Engineer: The target is bacterial 2-C-methyl-D-erythritol 2,4-cyclodiphosphate synthase.

Target sequence: MIRIGQGIDIHPFDDSRPLILAGVRISDRGGLGGHSDADAVLHALTDALLGAAGAGDIGQYFPSSDARWKNAESSRFVAEARRVVEEMSAEISNIDITILAEKPKLAPFREAMQAKIATMLDLPAGHVNVKATTTDHLGFIGRGEGICAMVVVLIEIGGESERSPVEGVL

Starting binder: QDLYDAYGYLFYDKELREIFAEMTFDFYKAWLEENGIDEDDFDDEDLEEFREALAAAVLDEYDRRNR

Analyst: Every structure and change in binding here is predicted, not measured.

Engineer: Does binding survive K14S in the binder intact?

Analyst: Yes, it is predicted to stay intact. K14 only grazes target T119 in this design, so serine gives up little by losing touch. The starting binder remains the parent sequence, the best so far, on which each new design is built.

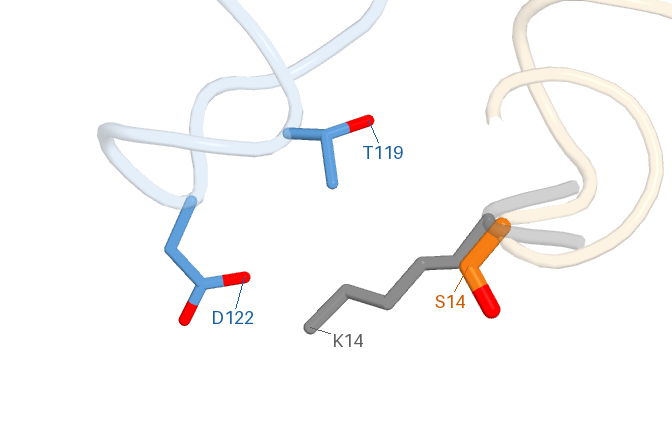
K14S near target T119 and D122, with the old side chain gray, the new one orange and target residues blue. Only one of the repeated predictions is pictured each time, with dashes for its possible hydrogen bonds; the text goes by what most predictions agree on, which may be fewer bonds.

Engineer: If the binder carried K29T, would binding get stronger?

Analyst: No, predicted binding stays about the same, and K29 stays. Threonine loses the salt bridge to target D28, which suggests that this charge pair contributes little.

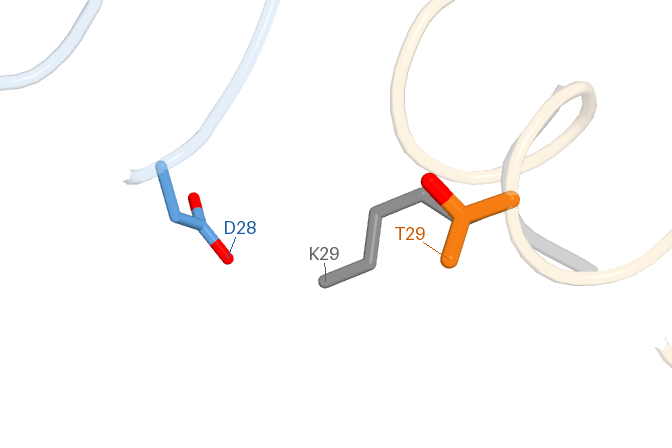
K29T beside target D28.

Engineer: Is Y12F likely to reinforce the interaction?

Analyst: No, the prediction leaves it as is. Y12 rests against target A125, while phenylalanine makes no lasting contact. That contact seems dispensable, but with nothing gained, Y12 stays.

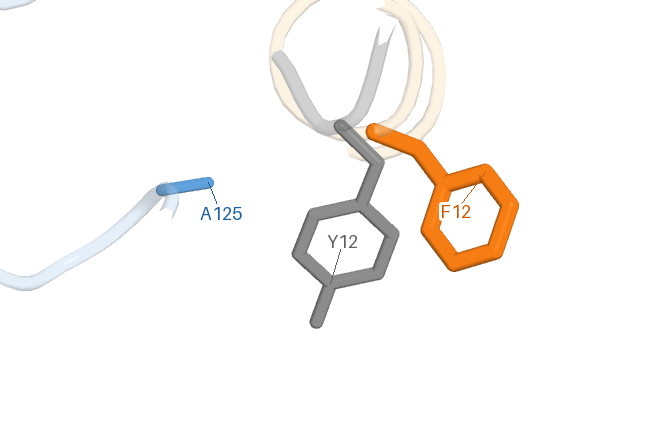
Y12F beside target A125.

Engineer: Before I put L47F on the order sheet, does it hurt binding?

Analyst: Yes, predicted binding suffers, so L47 stays. Both side chains sit against target A107 and P108 from the binder's third helix, and binder K14 even gains contact with target T119. The contacts don't explain the loss, though a bulky ring may fit less comfortably.

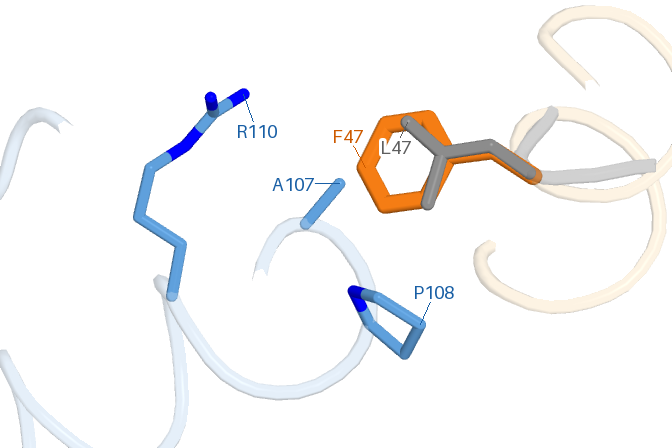
L47F near target A107, P108 and R110.

Engineer: How does F25T with Y28I stack up against the parent sequence?

Analyst: Far behind on predicted binding, and both are dropped. In the binder's second helix, F25 spreads across target R25 through D28 and F109, while Y28 covers target P108 and F109. The variant cannot be placed reliably on the target. Losing broad aromatic surfaces is a plausible cause, but neither mutation is isolated.

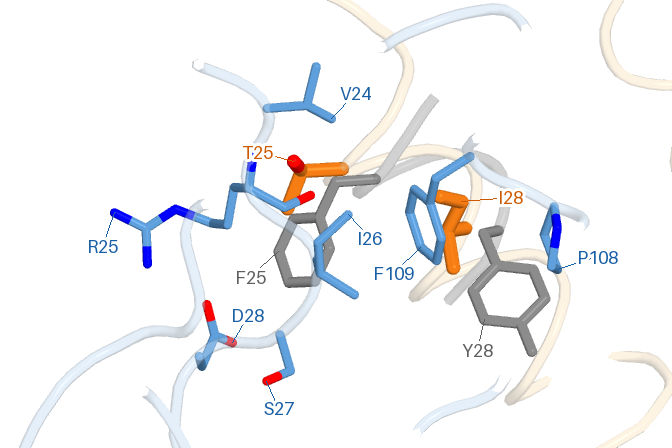
F25T and Y28I, overlaid on the earlier design's pose, near target V24 through D28, P108 and F109.

Engineer: Predict the effect of F25Y on complex formation.

Analyst: It is predicted to be essentially unaffected, so F25 stays. Tyrosine preserves the ring's contacts and adds hydrogen bonds to target D28, including its backbone. These may only repay the cost of taking the hydroxyl out of water.

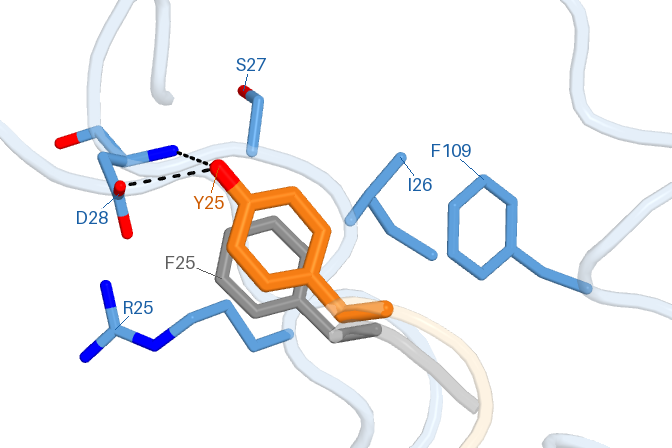
F25Y with target R25 through D28 and F109.

Engineer: Does binding survive R17M?

Analyst: Yes, and it is predicted to improve. R17, in the second helix, touches target A115 and hydrogen-bonds to target T119. Methionine gives up that bond and lies against target A115 and A125, while binder K14 settles onto target T119. A flexible nonpolar chain probably suits these alanines better than a charged one. R17M joins the parent sequence.

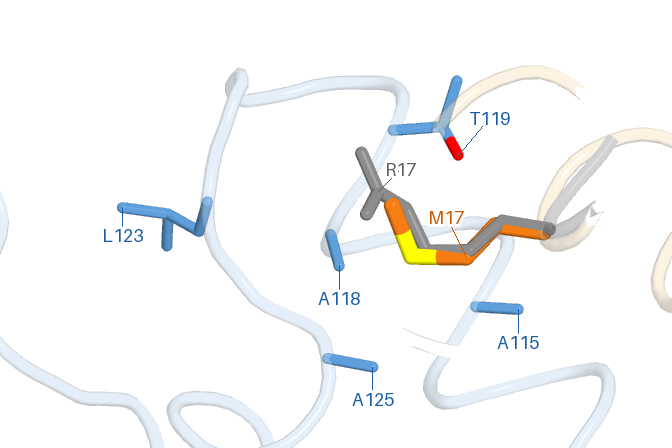
R17M among target A115, A118, T119, L123 and A125.

Engineer: If the binder also carried F11M and F25G, would it bind more strongly?

Analyst: No, it is expected to weaken, so neither is kept. In the first helix, M11 retains target A115 and A125 but loses target E111. G25 only brushes target R25 and F109, where the ring covers a broad patch. Glycine can also destabilize a helix, though either mutation could be responsible.

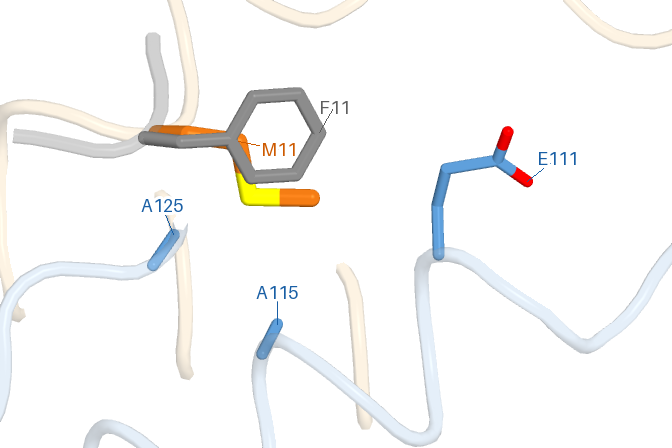
F11M near target E111, A115 and A125.

Engineer: Are F20Y and D40V together likely to reinforce the interaction?

Analyst: Yes, it is predicted to be reinforced. Binder F20 only skims target A112 and A115, whereas Y20 sits against target E111 and A112. In the binder's loop, V40 trades a salt bridge with target K103 for a glancing touch on target K105. Binder L47 also loses target P108. Closer tyrosine packing may help, but the credit cannot be divided. Both enter the parent sequence.

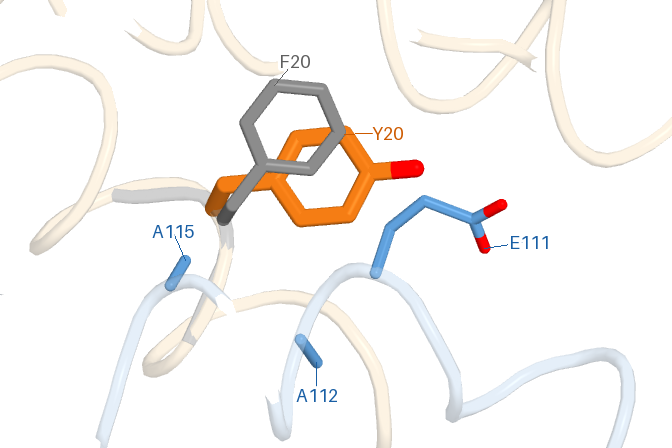
F20Y near target E111, A112 and A115.

Engineer: Before I order Y9K, does it hurt binding?

Analyst: Yes, modelled binding suffers, and Y9 stays. Neither residue holds a target contact, but the first helix's contacts shift. Binder L3 and F11 lose target E111, which binder Y7 picks up, and F11 exchanges target A115 for G126. The effect looks indirect, perhaps through how the helix sits.

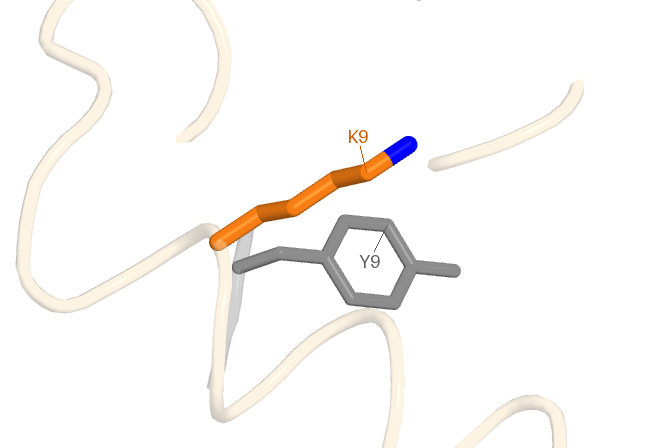
Y9K, with no target residue close enough to draw.

Engineer: How does D2S compare with the parent sequence?

Analyst: It falls behind in predicted binding, so D2 stays. Neither residue, near the binder's amino terminus, steadily touches the target, so the contacts offer no explanation.

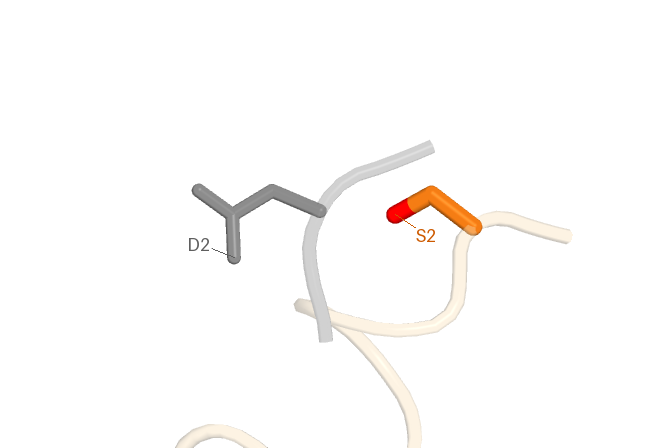
D2S, with the old binder overlaid on the new pose and no target residue close enough to draw.

Engineer: Predict what Y7I with V40D does to complex formation.

Analyst: It is predicted to be disfavoured, and both are dropped. Binder D40 regains its salt bridge to target K103, position 7 has no stable contact either way, and binder L3 loses target E111. Restoring that bridge does not guarantee a gain, though either mutation could cause the decline.

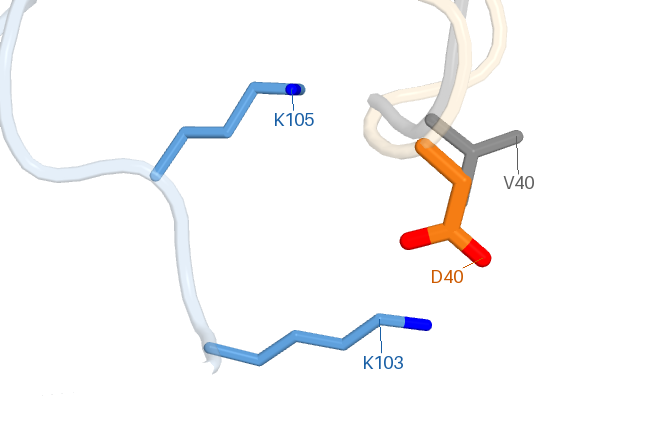
V40D near target K103 and K105.

Engineer: Does binding come through E39R intact?

Analyst: Yes, intact in the prediction, though no better, so E39 stays. This loop glutamate grazes target P104 and K105, while arginine hydrogen-bonds to the backbone of target I26. Binder L3 loses target E111, so the changes may offset each other.

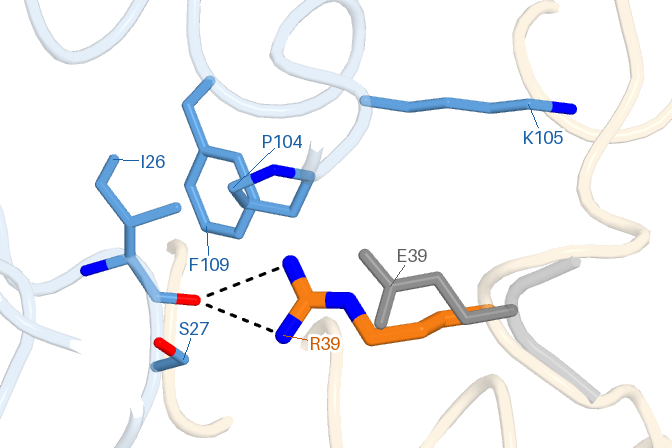
E39R near target I26, S27, P104, K105 and F109.

Engineer: If the binder carried K14S and T24S, would binding get stronger?

Analyst: No, it is predicted to weaken sharply, and neither is kept. K14 now lies against target T119 and forms a salt bridge with target D122, whereas serine merely brushes T119. Binder S24, lacking threonine's methyl group, keeps target F109 but loses A112. Binder F11 also loses target A115, and binder M17 loses target T119. This pair alone cannot show which mutation matters.

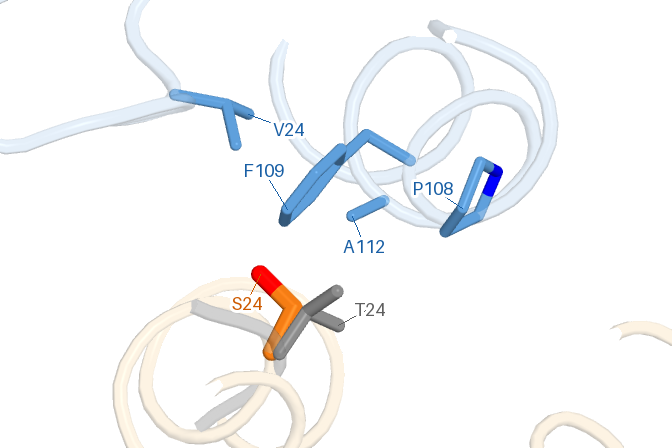
T24S near target V24, P108, F109 and A112.

Engineer: Is K14S alone likely to reinforce the interaction in the current parent sequence?

Analyst: No, it is predicted to undermine it severely, so K14 stays. Serine loses target T119 and D122. Binder M17 loses target T119 and binder Y20 loses target A112, although binder L47 regains target P108. The same mutation is neutral in the starting binder, where lysine lacks the salt bridge, so its importance apparently depends on the surrounding design.

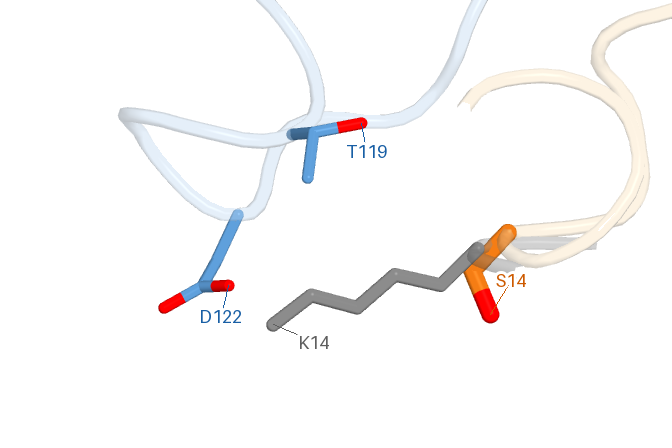
K14S near target T119 and D122.

Engineer: Before E34A with V40D goes on the order sheet, does the pair hurt binding?

Analyst: Yes, computed binding suffers, and both are dropped. Binder position 34 has no lasting contact either way. D40 again pairs with target K103, while binder L3 and Y20 lose target E111 and A112, respectively. Both designs restoring aspartate fall behind, which hints that valine is preferable, but each carries another mutation.

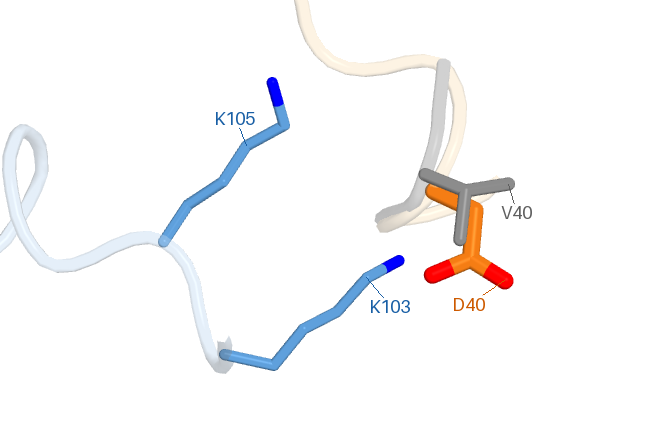
V40D beside target K103 and K105.

Engineer: How does D60A stack up against the parent sequence?

Analyst: Roughly level on predicted binding, so D60 stays. This fits a third-helix position where neither side chain engages the target.

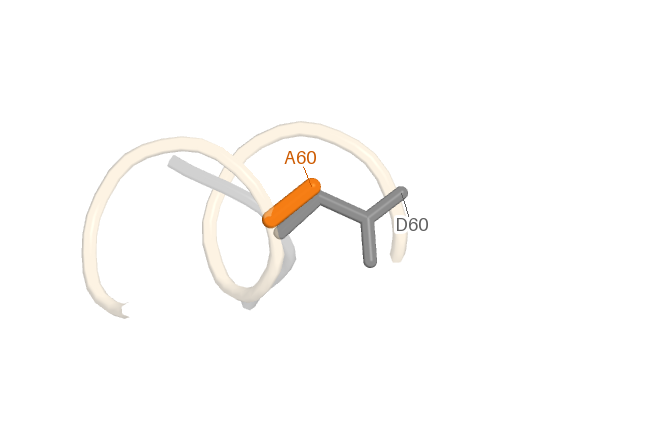
D60A, with no target residue close enough to draw.

Engineer: Which design is best overall?

Analyst: The one carrying R17M, F20Y and D40V. It is predicted to bind far better than the start, with a confidently modelled interface.

Final sequence: QDLYDAYGYLFYDKELMEIYAEMTFDFYKAWLEENGIDEVDFDDEDLEEFREALAAAVLDEYDRRNR

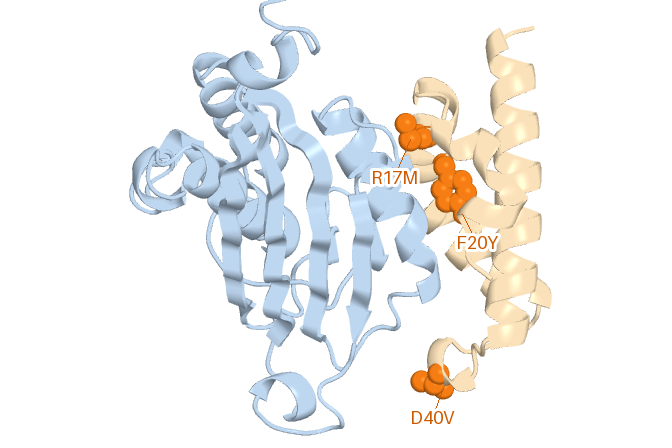
The whole final complex, with the target pale blue, the binder pale orange and the side chains changed by R17M, F20Y and D40V as orange spheres.

Engineer: What does this target want from a binder?

Analyst: The predictions favor nonpolar packing along the target helix from P108 to T119, with a charge pair at its edge. On the binder, that means methionine at 17 against target A115, T119 and A125, and lysine at 14 reaching target D122. Binder position 25 accepts phenylalanine or tyrosine over target R25 through D28 and F109. Binder F11, T24 and Y28 extend the packing, and Y20 with V40 is favored, though the evidence for these comes from paired mutations.

The predictions argue against shrinking the central aromatics, swapping binder L47 for phenylalanine, or removing binder K14 once its salt bridge forms. Extra hydrogen bonds bring no clear gain, and even residues without steady target contacts, such as binder D2 and Y9, can be costly to change.